The target was a polyketide cyclase.

Target sequence: MGHIQQSIQIAAPVDRVTEIATDPHHWSSWWVNLSEAKNVEGDGGAGTVVKHSYLMAGVPFPVTTKVVESTQTGSGGKHVRIEFDGPLKGWQTWDYEPENNGTKVSVEIEYNVPGAAIGKFADRVLVERLQERAREQTLDNLKLMAESGTV

Starting binder: QTEKELSLAFFRQLTDEDLDELERMANDFLENYEEDDFDDEEVREVYRYFKATYELRLEWLPEYRRNQ

A model of the two together, with the target as the first chain:
Amino acid sequence: MGHIQQSIQIAAPVDRVTEIATDPHHWSSWWVNLSEAKNVEGDGGAGTVVKHSYLMAGVPFPVTTKVVESTQTGSGGKHVRIEFDGPLKGWQTWDYEPENNGTKVSVEIEYNVPGAAIGKFADRVLVERLQERAREQTLDNLKLMAESGTV
Amino acid sequence: QTEKELSLAFFRQLTDEDLDELERMANDFLENYEEDDFDDEEVREVYRYFKATYELRLEWLPEYRRNQ
């Protein structure tokens, strides 16, 4: 399983970006294919648990997301690790660091789909293209929200 | 949101070529796989989500394409 790594530069302070990005009630507003939360336990910090759905290649799956780490970095940034469980399992890390009078956001992602279902029940090329577009739009949405001053 | 509205929202993210491929792979899936083909319960669960979804997408795709 290879790592997906992606980054974006946002012209907004780290505190502004992380205020939006770590509030689970805002996730569906910018995180493409992620549903409104059905249940939120916690405030977005470590130990937070969210029940919702994720649309993987057009197929909605129930997902339980847990924030397992949410820590300030030495440079004034933030490191967040989430794990998700259900028919889809995996993790992501989100790193927010001050850079160029704004914030560099870096994301690392792994997914696990049982029994190679993606290659069996769906065209792998189409799935990869759809998920890449979704990731790009997700980061662009976060950028637009953070830079606009509205949330 | 209704299941129809979810299908239409999903289609709006796709090119015509993507819609053609979606239609082709959904039909192929429904024609070639049954739940009882799989012994692993985790795979069966994923199968059920794909089946329910592909049936809905095929139900609403013709209407979406007519309105484009």

All structures and binding effects here were computed, and only experiments could confirm them.

The first mutant, F10L/Y33N, decreased predicted affinity. In binder helix 1, Leu10 touched target Leu130 instead of Ala57 and Gly58. In the binder's loop, Tyr33 had rested against target Lys120 and Phe121, whereas Asn33 only grazed Lys120. Losing either aromatic ring could have been responsible.

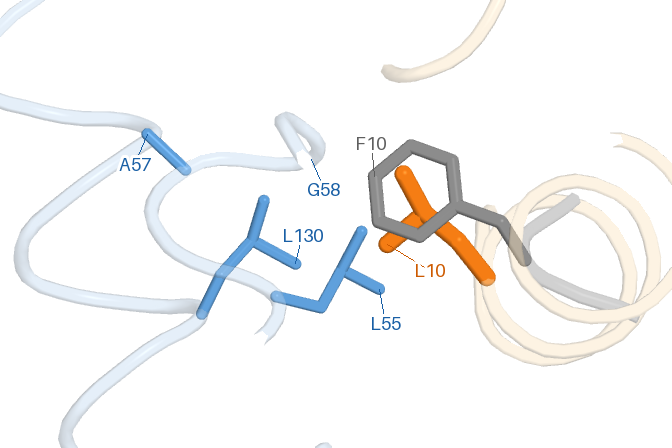
F10L, with the old side chain in gray, the new in orange, and target residues including Ala57, Gly58 and Leu130 in blue. Throughout, dashed lines are the polar contacts of just the one model drawn; only those that persist from model to model count as bonds in the text.

V46M/Y54E decreased predicted affinity sharply. In binder helix 3, Val46 had sat against target Phe61, Pro114 and Phe121, while Tyr54 hydrogen-bonded to Phe121's backbone. The mutant could not be placed reliably, so crowding by methionine or a charge beside this greasy patch remained guesses.

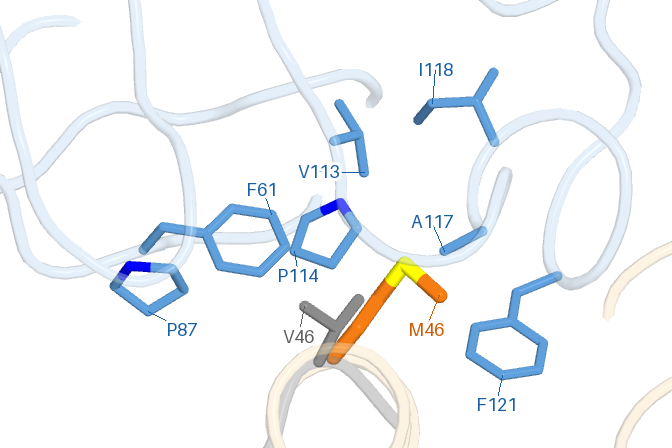
V46M, overlaid on the earlier pose, near target Phe61, Pro114 and Phe121.

With Y49W/F50V, predicted affinity decreased steeply, and no trustworthy binding mode emerged. Binder Tyr49 had touched target Phe61 and Pro62, and binder Phe50 had reached Val59, Phe61, Phe121 and Ala122. Valine may have left a hollow, or tryptophan may have been too bulky.

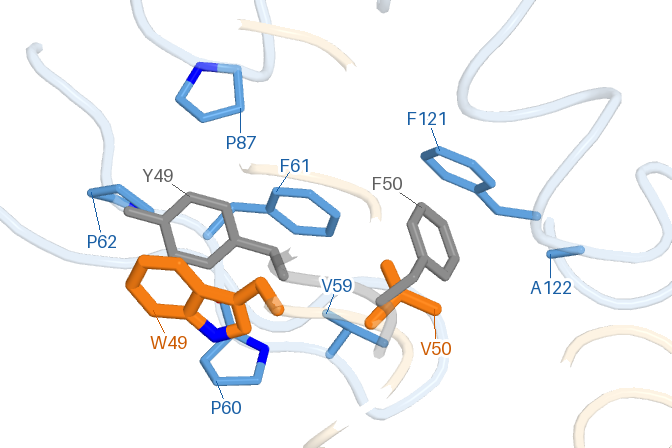
Y49W/F50V beside target Val59, Phe61, Pro62 and Phe121.

Y47H/Y49F also brought a large decrease in predicted affinity. It replaced the binder's Tyr47, which leaned on target Phe121, with a smaller, more polar ring, and removed Tyr49's hydroxyl. Without a dependable model of the complex, the cause stayed unclear.

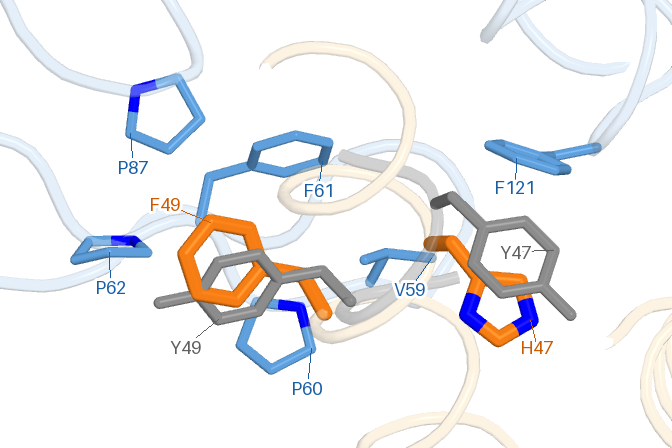
Y47H/Y49F near target Phe61, Pro62 and Phe121.

L22Y/Y49L increased predicted affinity and became the running best. In binder helix 2, Tyr22 settled against target Leu126, which Leu22 had only brushed. Binder Leu49 kept target Phe61 and Pro62 and added Pro87, while binder Glu21 gained a salt bridge to target Arg129. Better hydrophobic fit at either edited site could explain the gain.

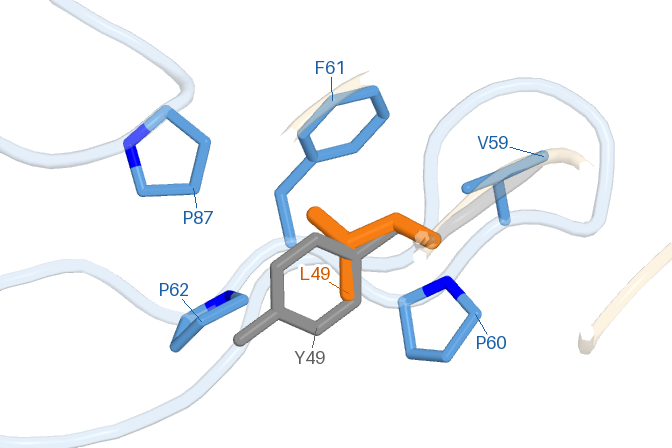
Y49L beside target Phe61, Pro62 and Pro87.

After R12Q/Y33F/L49R, predicted affinity decreased. Binder position 12 had no lasting target contact either way, and Phe33 retained the tyrosine's partners. Binder Arg49 hydrogen-bonded to the backbone of target Pro60 but lost Pro87, making a charged side chain on this nonpolar surface a plausible suspect.

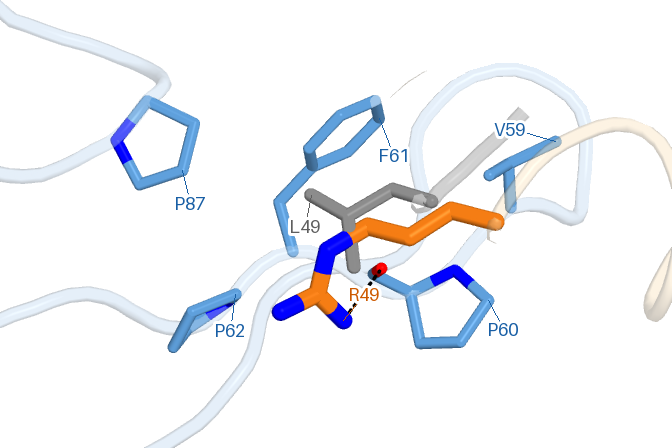
L49R with target Pro60, Phe61, Pro62 and Pro87.

D18E/Y54F increased predicted affinity, and both edits were carried forward. The binder's longer Glu18 preserved salt bridges to target Arg129 and Arg133. Binder Phe54, lacking a hydroxyl, traded its hydrogen bond to target Phe121 for nonpolar contact with Val59, so that bond was apparently dispensable. Binder Tyr33 also gained a hydrogen bond to target Lys120's backbone.

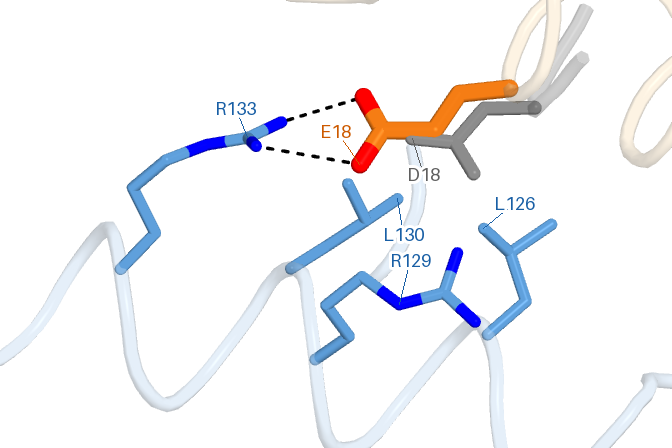
D18E near target Leu126, Arg129 and Arg133.

V46I/L49R led to a decrease in predicted affinity. Binder Ile46 picked up target Phe61 but gave up Pro87 and Val113, and binder Arg49 let go of Pro87 too. Both arginine mutants had thus lost contact with that proline, though neither tested arginine alone.

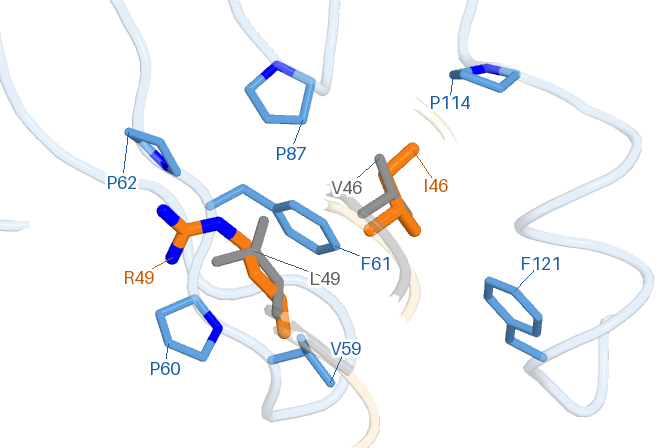
V46I/L49R among target Phe61, Pro62, Pro87 and Pro114.

For L49W/F50L, the decrease in predicted affinity was large. Binder Trp49 hydrogen-bonded to target Pro60's backbone but left Phe61 and Pro87. Binder Leu50 held target Val59 and Phe121 while losing Phe61, Ala117 and Ala122. Withdrawing both side chains from Phe61 probably weakened the hydrophobic center of the interface.

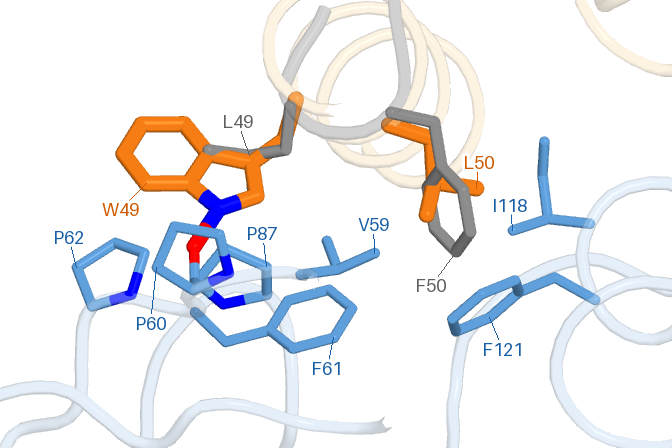
L49W/F50L beside target Pro60, Phe61, Pro87 and Phe121.

E21I/F50M decreased predicted affinity. Binder Ile21 removed a negative charge near target Asp123, but also the salt bridge to Arg129. Binder Met50 touched target Ile118 and Phe121 without spanning across to Val59 and Phe61, suggesting that a flexible chain was a poor substitute for the broad ring.

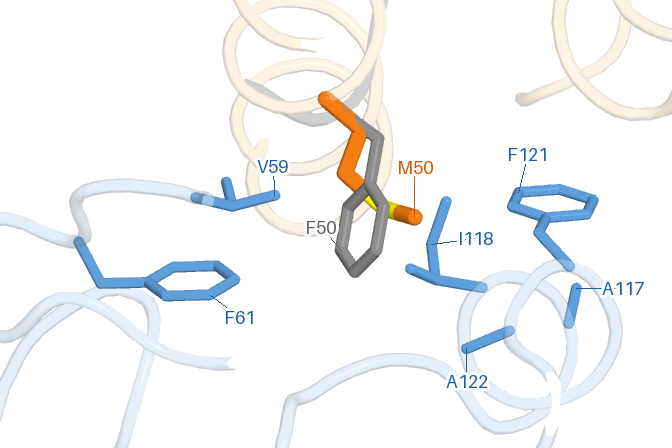
F50M near target Val59, Phe61, Ile118 and Phe121.

E18L/Y22W/R57N left predicted affinity about the same and was not kept. Binder Leu18 lost the salt bridges to target Arg129 and Arg133, and binder Asn57 lost a hydrogen bond to target Gly58. Trp22, like the binder's tyrosine before it, bonded to target Ala57's backbone. New hydrogen bonds from binder Gln1 and Glu3 to target Glu36 and Ser53, respectively, may have compensated.

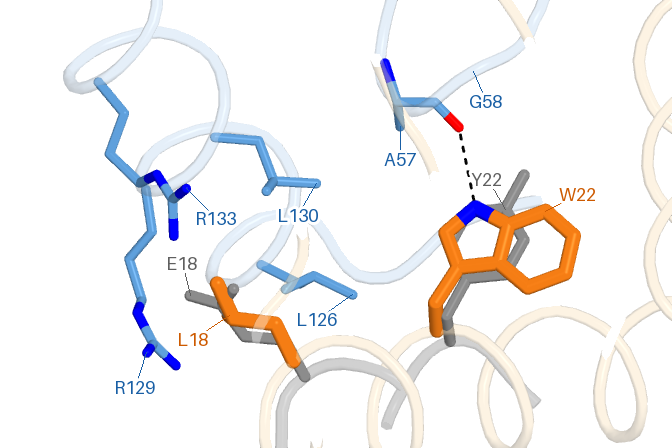
E18L/Y22W with target Ala57, Leu126, Arg129 and Arg133.

With F38I/L49V, predicted affinity decreased. In the binder's loop, Ile38 kept target Phe121 but lost Lys120, while binder Val49 touched target Pro60 and Phe61 without reaching Pro62 or Pro87. Either smaller side chain may have covered too little surface.

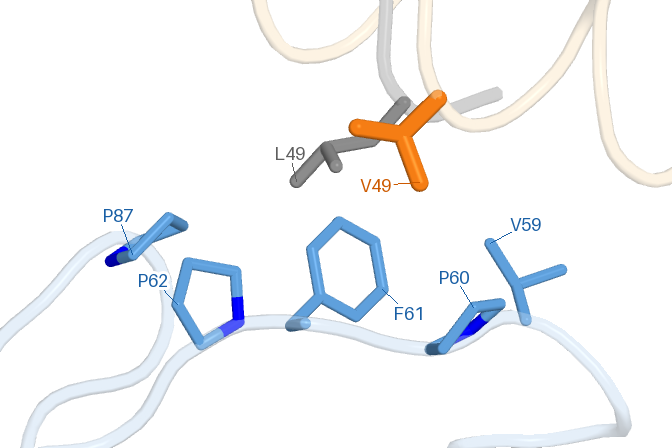
L49V near target Pro60, Phe61, Pro62 and Pro87.

E42S/L49I made no appreciable difference to predicted affinity, so the running best stood. Binder Ser42 stayed on target Pro114 but gave up a salt bridge to Lys89, and binder Ile49 retained only target Pro87. The contacts did not explain why these losses were tolerated.

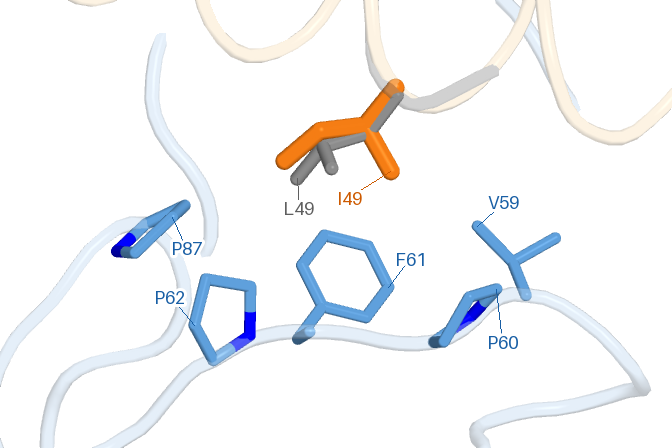
L49I beside target Phe61, Pro62 and Pro87.

E42W/Y47M decreased predicted affinity. Binder Trp42 exchanged its salt bridge for a hydrogen bond to target Pro87's backbone and broad contact that included Lys89, Asn112 and Val113. Binder Met47 added target Ala117. Losses elsewhere perhaps outweighed these gains, as binder Met25 came off target Leu126 and binder Tyr33 off target Lys120.

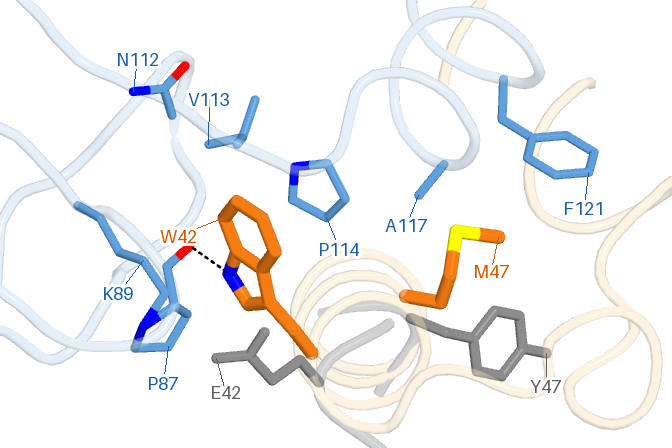
E42W/Y47M among target Pro87, Lys89, Pro114 and Phe121.

F10Y/Y22R/L49I decreased predicted affinity greatly, leaving the binder's placement uncertain. Ile49 had been tolerated earlier, which cast suspicion on the other edits. Binder Phe10 and Tyr22 had both lain against target Ala57, where an added hydroxyl or charge might have fitted badly.

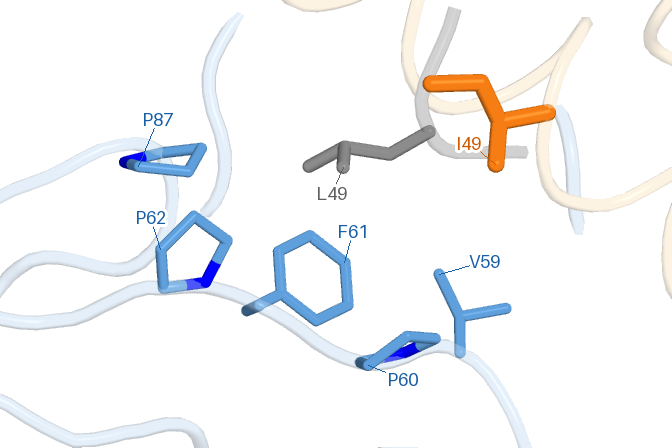
L49I, overlaid on the earlier pose, near target Phe61, Pro62 and Pro87.

With L6Y/K51R/R57M, predicted affinity increased, giving a new running best. Binder Leu6 had made no consistent contact, but Tyr6 lay against target Ser35 and Leu55 and hydrogen-bonded to Glu36's backbone. Nearby, binder Glu3 gained a salt bridge to target Lys38 and a hydrogen bond to Ser53. Neither Arg51 nor Met57 of the binder steadily engaged the target, and the bond to target Gly58 from position 57 disappeared, as did binder Glu18's bridge to target Arg129. The new grip by helix 1 probably outweighed those losses, though no edit was isolated.

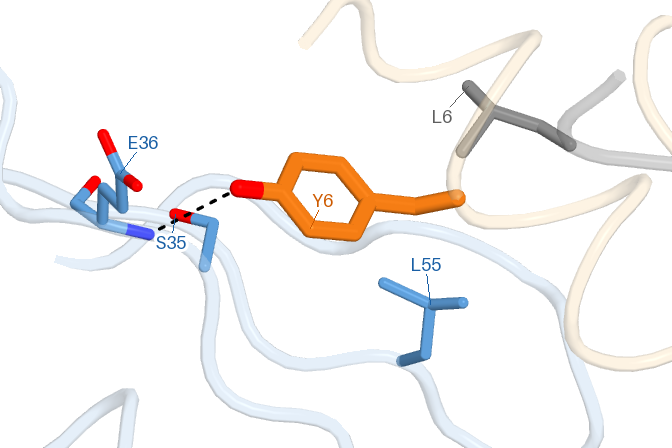
L6Y beside target Ser35, Glu36 and Leu55.

Y33W/F38S left predicted affinity essentially unchanged and was not adopted. Binder Trp33 reproduced the tyrosine's contacts with target Lys120 and Phe121, including the backbone hydrogen bond, while binder Ser38 lost touch with both. The larger ring may have made up for the missing phenylalanine.

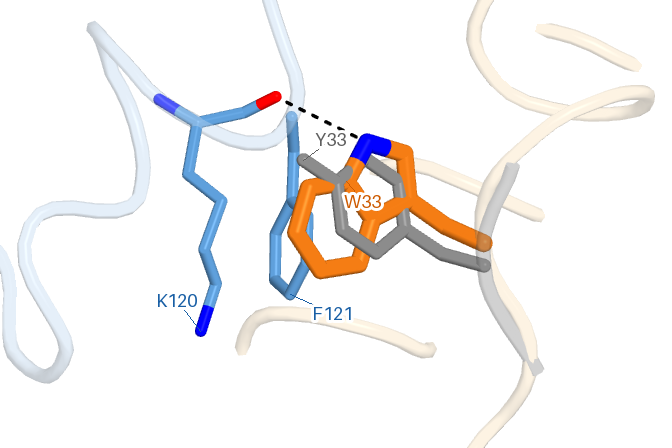
Y33W with target Lys120 and Phe121.

The best design overall carried L6Y/D18E/L22Y/Y49L/K51R/Y54F/R57M, with a large increase in predicted affinity over the start and a confidently modelled interface.

Final binder: QTEKEYSLAFFRQLTDEELDEYERMANDFLENYEEDDFDDEEVREVYRLFRATFELMLEWLPEYRRNQ

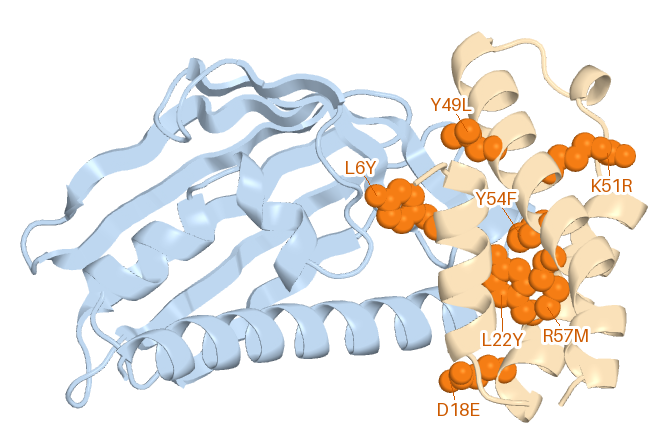
The whole final complex, with the target in pale blue, the binder in pale orange, and side chains that differ from the start as orange spheres.

The predictions favored a binder that covered the target's hydrophobic surface around Val59, Phe61, Pro87 and Phe121. In binder helix 3, that meant compact Val46, aromatic Tyr47 and Phe50, and a medium-sized aliphatic residue at 49, where leucine was retained and isoleucine tolerated. An aromatic hydrogen-bond donor at binder position 33 suited target Lys120 and Phe121. Farther out, the favored design used Tyr6 and Tyr22 to bond to the target's backbone, and glutamates at 3, 18, 21 and 42 to meet target Lys38, Arg133, Arg129 and Lys89, respectively, although the bridges from 18 and 42 appeared replaceable.

Because edits always came in groups, the warnings were tentative. The predictions disfavored replacing binder Phe50, enlarging Val46, putting arginine, tryptophan or valine at 49, and introducing charge at 22 or 54. Mutants that altered binder Phe10 or Tyr47 also consistently fared worse.